The target was a glycerophosphoryl diester phosphodiesterase from Bacillales, a type of enzyme that hydrolyses glycerophosphodiesters. The site consisted mostly of loops and neighbouring strands, offering a hydrophobic patch alongside many charged side chains, especially arginines.

Target sequence: MKSFPLITAHTGCMGTPENSLESVRKGLLFGADIIEDDIRITRDGTLVLSHDDQVALTGGRTGKLSAMTISELDDRMAAPLVRLETALRIVKEAGKRMNLDIKADECLGPVFALIDRLDMADQVFLSGCEYSRAVKADGCGRRIPKLLNVDADSFRRLPYADAARQACEEGRNAGCFGLNVPYRLVRPELLELADRQRLSVYVWTIQDEEEMKRFAGMGVQSITTKNILALQSVKAEWNKQRSGR

The binder began as this 124-residue nanobody: QVQLQESGGGLVQAGGSLRLSCAASGRTFFAMPTGWFRQAPGKEREFVATVRWSGGSTVYADFVKGRFTLSRDNAKNMVYLQMNSLKPEDTAVYYCGAAPPLSRFKNPDNIDYWGQGTQVTVSS

Numbering runs sequentially along each chain and follows no antibody scheme. All structures and outcomes here were computed, and none was checked by experiment.

In the starting model, CDR3 covered the target's Phe125, Pro145 and Phe177 and reached its Ser3, Asp33 and Arg198, while CDR1 lay along the target loop bearing Arg143. Each swap was made on the best design so far.

The first round tried p.Phe30Glu in CDR1, where the phenylalanine rested against the target's Arg143. The variant ranked worse than the start and could not be placed reliably. An acid beside an arginine looks attractive, but a ring lying against that long side chain was probably worth more than an exposed charge pair.

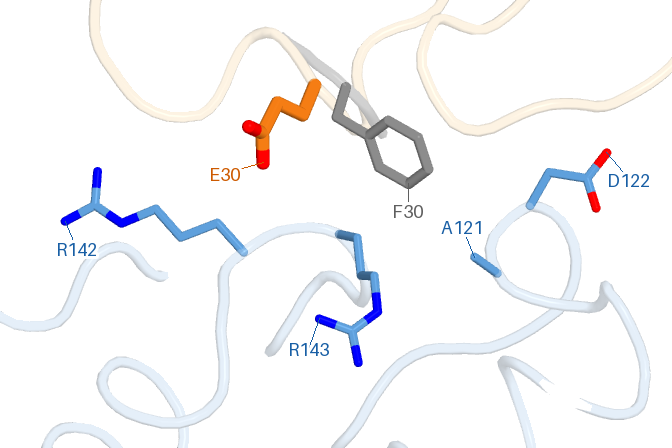
The p.Phe30Glu swap, with the old side chain gray, the new one orange, and target residues Ala121, Asp122, Arg142 and Arg143 blue. Each close-up shows one of several predicted models, with close polar atoms joined by dashes; the description keeps to bonds found in a majority of the models.

Next came p.Leu102Trp in CDR3, at a leucine touching the target's Arg97 and Phe125. Predicted binding was greatly reduced relative to the start. No trustworthy pose emerged, so I can only suggest that the bulky indole was hard to accommodate.

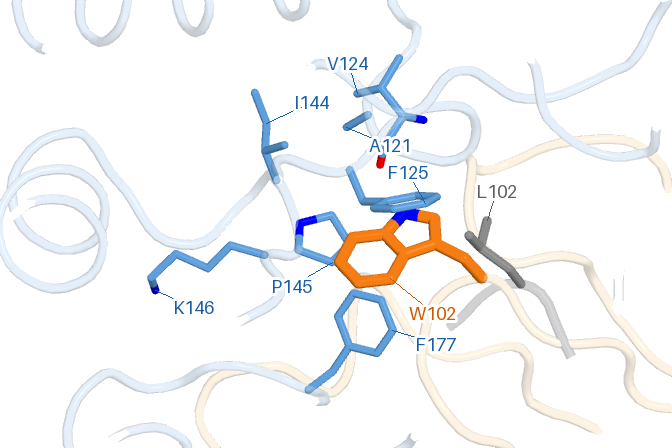
The p.Leu102Trp variant laid onto the earlier pose, with target residues including Phe125, Pro145 and Phe177.

In round three, p.Ala31Gly removed a CDR1 methyl group that sat on the target's Pro145. This design ranked far below the start, and its position on the target was uncertain. Glycine may have cost both a small hydrophobic contact and some stiffness in the loop.

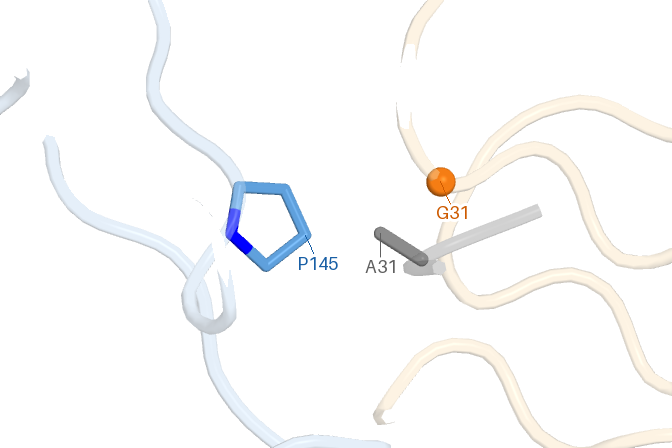
The p.Ala31Gly swap beside the target's Pro145.

The swap p.Asp112Glu lengthened a CDR3 acid that lay against the target's Arg198. It underperformed the starting design in silico, leaving no dependable contacts to inspect. Since the charge was conserved, side-chain reach or loop geometry presumably mattered.

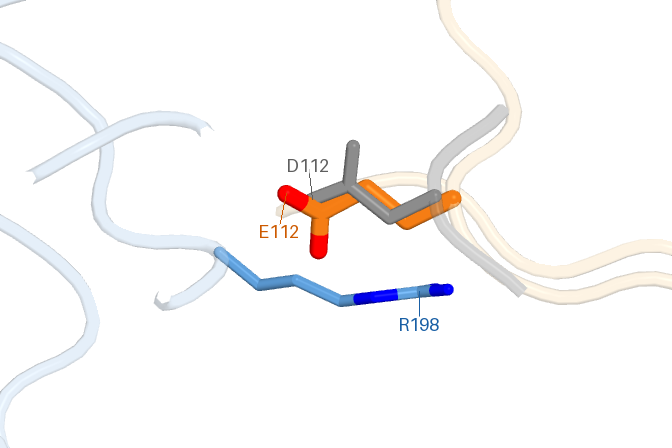
The p.Asp112Glu swap beside the target's Arg198.

Round five made p.Pro101Gly, at a CDR3 proline nestled against the target's Pro145 and Phe177. The result was a much poorer predicted binder with no well-defined pose, so the start remained the best design so far. Proline supplies a nonpolar ring and restrains the backbone, and losing either could explain the drop.

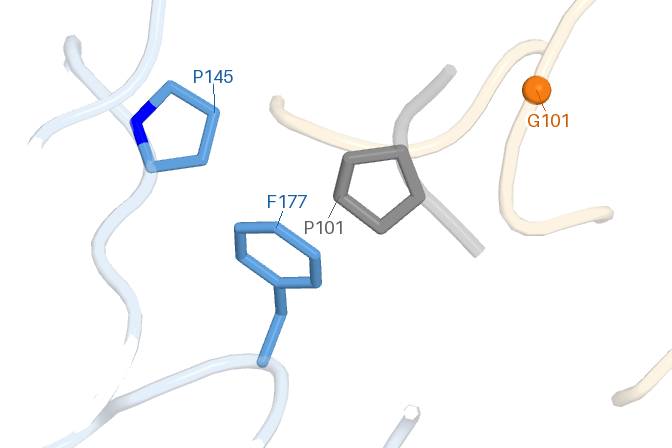
The p.Pro101Gly variant laid onto the earlier pose, with the target's Pro145 and Phe177.

Further along CDR3, p.Tyr113Trp replaced a tyrosine that leaned on the target's Arg198. This variant outperformed the start in silico and was carried forward. Tryptophan met the same arginine, plausibly giving it a broader aromatic face. Elsewhere, binder Phe29 gained contact with target Phe177 and binder Ala31 with target Asp122, while binder Arg27 came near the like-charged target Lys146. The benefit may therefore not have been purely local.

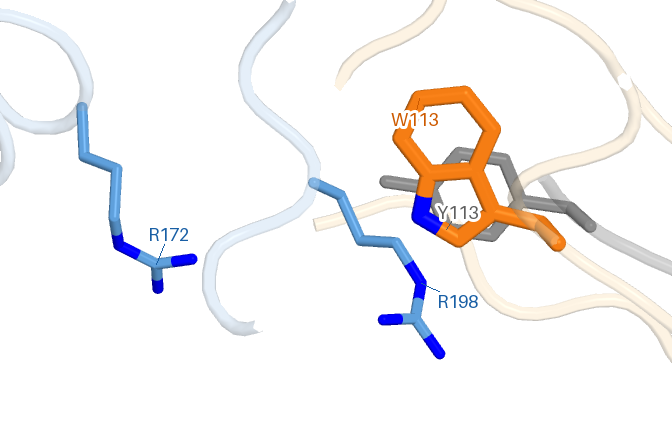
The p.Tyr113Trp swap with the target's Arg172 and Arg198.

In CDR2, p.Arg52Gly removed an arginine that formed a salt bridge with the target's Asp122 but also sat near its positive Arg97. The variant ranked worse than the Trp113 design. Glycine only grazed Asp122, although binder Ser54 gained a hydrogen bond to it, and binder Arg27 lost its contacts with target Lys146 and Gly175. The salt bridge apparently outweighed the nearby repulsion.

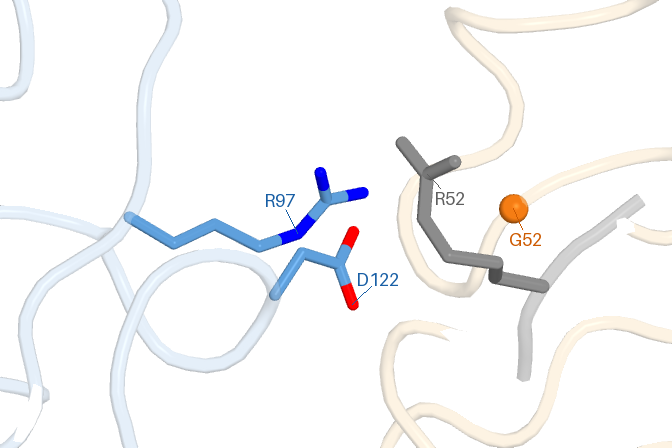
The p.Arg52Gly swap with the target's Arg97 and Asp122.

Round eight applied p.Asp112Glu to the Trp113 design, where the aspartate paired with the target's Lys2 and touched its Arg198. Predicted binding was sharply reduced. Glutamate kept the salt bridge and made a backbone hydrogen bond with Arg198, but it approached the target's Asp195, and binder Ala31 lost contact with target Asp122. The extra methylene may have carried one negative charge too near another.

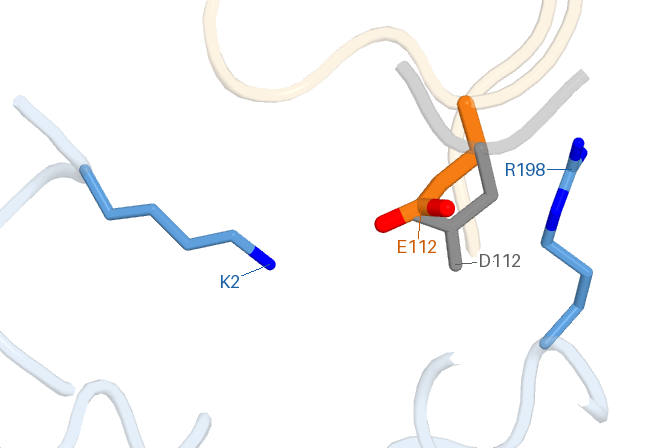
The p.Asp112Glu swap with the target's Lys2 and Arg198.

With p.Trp113Met, a flexible thioether replaced the CDR3 indole lying on the target's Arg198. It ranked far worse than the best design so far, and no convincing complex was obtained. Both tyrosine and tryptophan had supported a defined contact here, which suggests that this arginine favors a flat aromatic partner over a merely hydrophobic one.

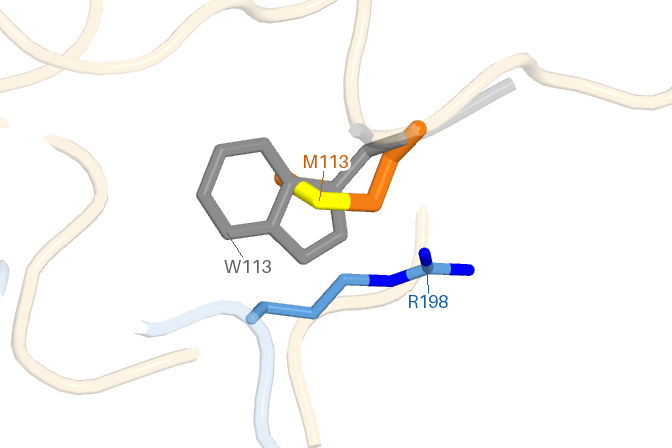
The p.Trp113Met swap beside the target's Arg198.

Back in CDR1, p.Ala31Leu enlarged the alanine that now touched the target's Asp122. The variant heavily underperformed the Trp113 design in silico, with its placement unresolved. Taken with the glycine result, this points to a tight space that suits a methyl group and little more.

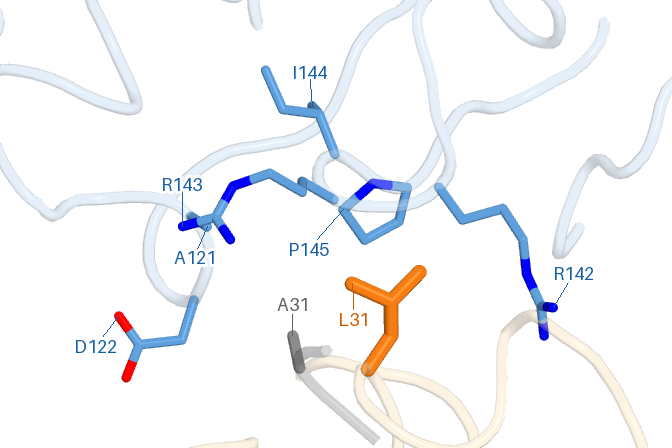
The p.Ala31Leu variant laid onto the earlier pose, with target residues including Asp122, Arg143 and Pro145.

Round eleven introduced p.Ser54Ile at a CDR2 serine that also touched the target's Asp122. This was a far poorer predicted binder than the best design so far. There was no reliable structure to read, but a branched hydrocarbon could have crowded the carboxylate while offering it no hydrogen bond.

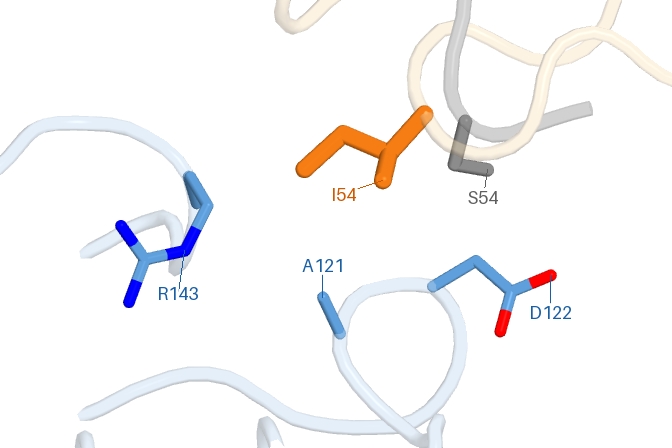
The p.Ser54Ile swap with the target's Ala121, Asp122 and Arg143.

Then p.Phe30Ile exchanged the CDR1 ring that lay against the target's Ala121 and Arg143. Predicted binding was reduced, and the Trp113 design stayed in place. Isoleucine hardly reached Arg143, and binder Arg52 lost its salt bridge to target Asp122, though binder Asn107 gained a hydrogen bond to the backbone of target Met1. As with glutamate, the missing aromatic surface seems the likely cause.

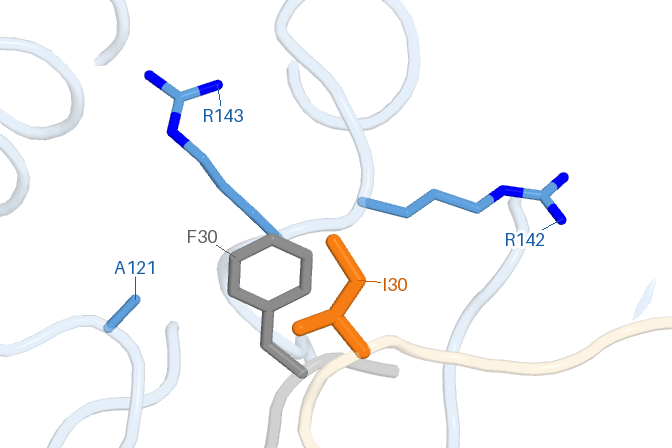
The p.Phe30Ile swap with the target's Ala121, Arg142 and Arg143.

In round thirteen, p.Pro100Asn changed a CDR3 proline that only brushed the target's Ser200. It ranked better, and Asn100 joined Trp113 in the best design so far. The asparagine hydrogen-bonded to Ser200 and to the target backbone at Phe177 and Arg198, and it also rested on Phe177. Binder Leu102 picked up target Ile34, and binder Asn107 bonded to the backbone of target Met1. The amide probably helped by satisfying polar groups that proline could not.

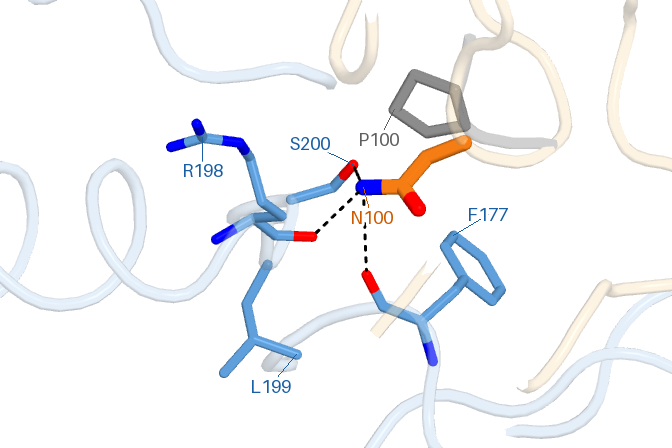
The p.Pro100Asn swap with the target's Phe177, Arg198, Leu199 and Ser200.

On that background came p.Leu102Phe, at the CDR3 leucine now contacting the target's Leu6, Ile34, Arg97 and Phe125. Predicted binding improved, and the swap was kept. The ring retained Arg97 and Phe125 but traded Leu6 and Ile34 for the target's Pro145 and Phe177, suggesting a better fit across the hydrophobic patch.

The surrounding contacts shifted too, and may have contributed. Binder Thr28 hydrogen-bonded to target Arg143, as did binder Phe30, main chain to main chain. Binder Phe29 left target Gly175 and Cys176 and gained Pro145, while binder Asn100 lost its bond to the target's Phe177 backbone.

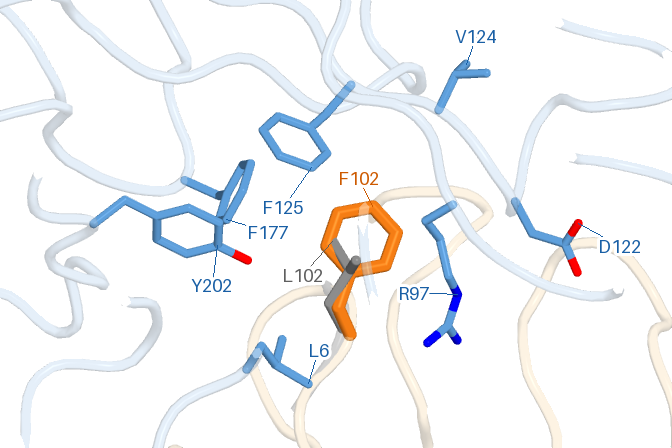
The p.Leu102Phe swap among target residues including Leu6, Arg97, Phe125 and Phe177.

The swap p.Phe102Trp enlarged that ring where it met the target's Arg97, Phe125, Pro145 and Phe177. It underperformed the Phe102 design in silico and was dropped. Tryptophan kept those partners, added target Val124 and hydrogen-bonded to the backbone of target Asp122, so the contacts do not explain the result. Strain from its bulk is possible and would agree with round two.

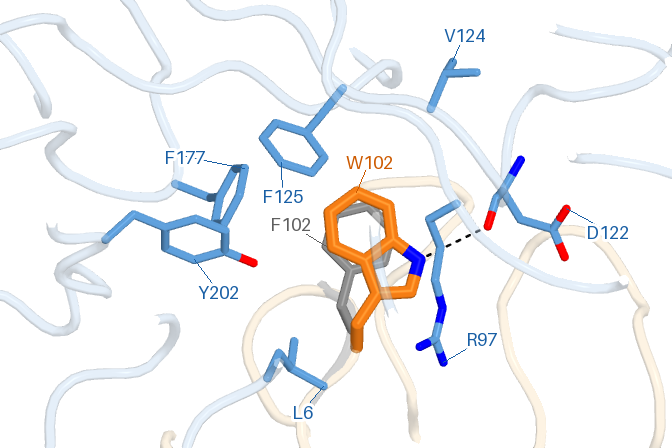
The p.Phe102Trp swap among target residues including Arg97, Asp122, Val124, Phe125 and Phe177.

Round sixteen tried p.Arg104Asn, at a CDR3 arginine that touched the target's Ser3 and formed a salt bridge with its Asp33, close to its Lys235. Predicted binding was essentially unchanged, and the arginine stayed. Asparagine made only glancing contact with Ser3. Perhaps relief from the lysine's repulsion offset the lost salt bridge, or perhaps neither counted for much.

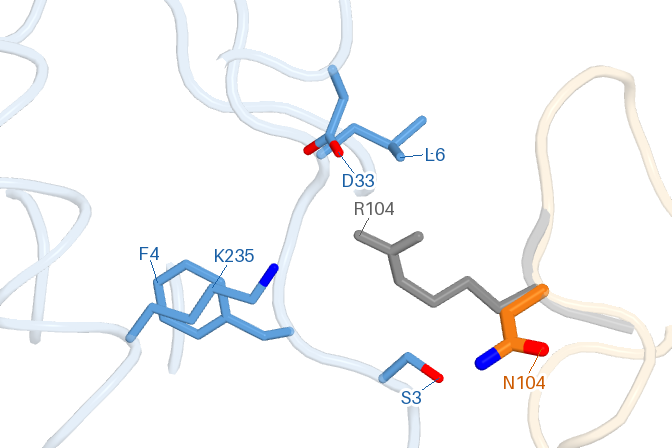
The p.Arg104Asn swap with target residues including Ser3, Asp33 and Lys235.

The best design overall combined p.Pro100Asn, p.Leu102Phe and p.Tyr113Trp, all in CDR3. It ranked far better than the start, and its interface was predicted with confidence.

Final sequence: QVQLQESGGGLVQAGGSLRLSCAASGRTFFAMPTGWFRQAPGKEREFVATVRWSGGSTVYADFVKGRFTLSRDNAKNMVYLQMNSLKPEDTAVYYCGAANPFSRFKNPDNIDWWGQGTQVTVSS

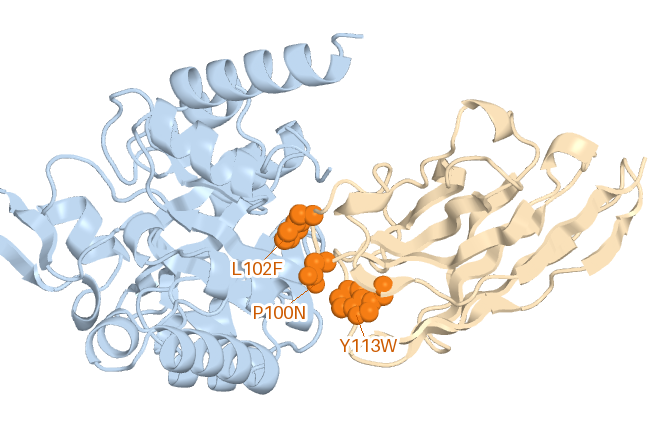
The whole final complex, with the target pale blue, the binder pale orange, and side chains that differ from the start as orange spheres.

For this target, the predictions favored a CDR3 that covers the hydrophobic patch with well-sized rings: binder Pro101 and Phe102 on target Pro145 and Phe177, with Phe102 also reaching target Arg97 and Phe125. Beside them, they favored an amide at binder position 100, bonding to target Ser200 and the nearby backbone. The target's arginines were best served by aromatic faces, with binder Trp113 on Arg198 and binder Phe30 on Arg143. Around target Asp122, the preferred binder residues were a positive Arg52, a small polar Ser54 and a compact Ala31. The shorter acid was preferred at binder position 112, whereas position 104 accepted either arginine or asparagine.

On the binder, the predictions argued against glycine at 31, 52 or 101, against the non-aromatic residues tried at 30 and 113, and against extra bulk or reach in the form of Leu31, Ile54, Trp102 or Glu112.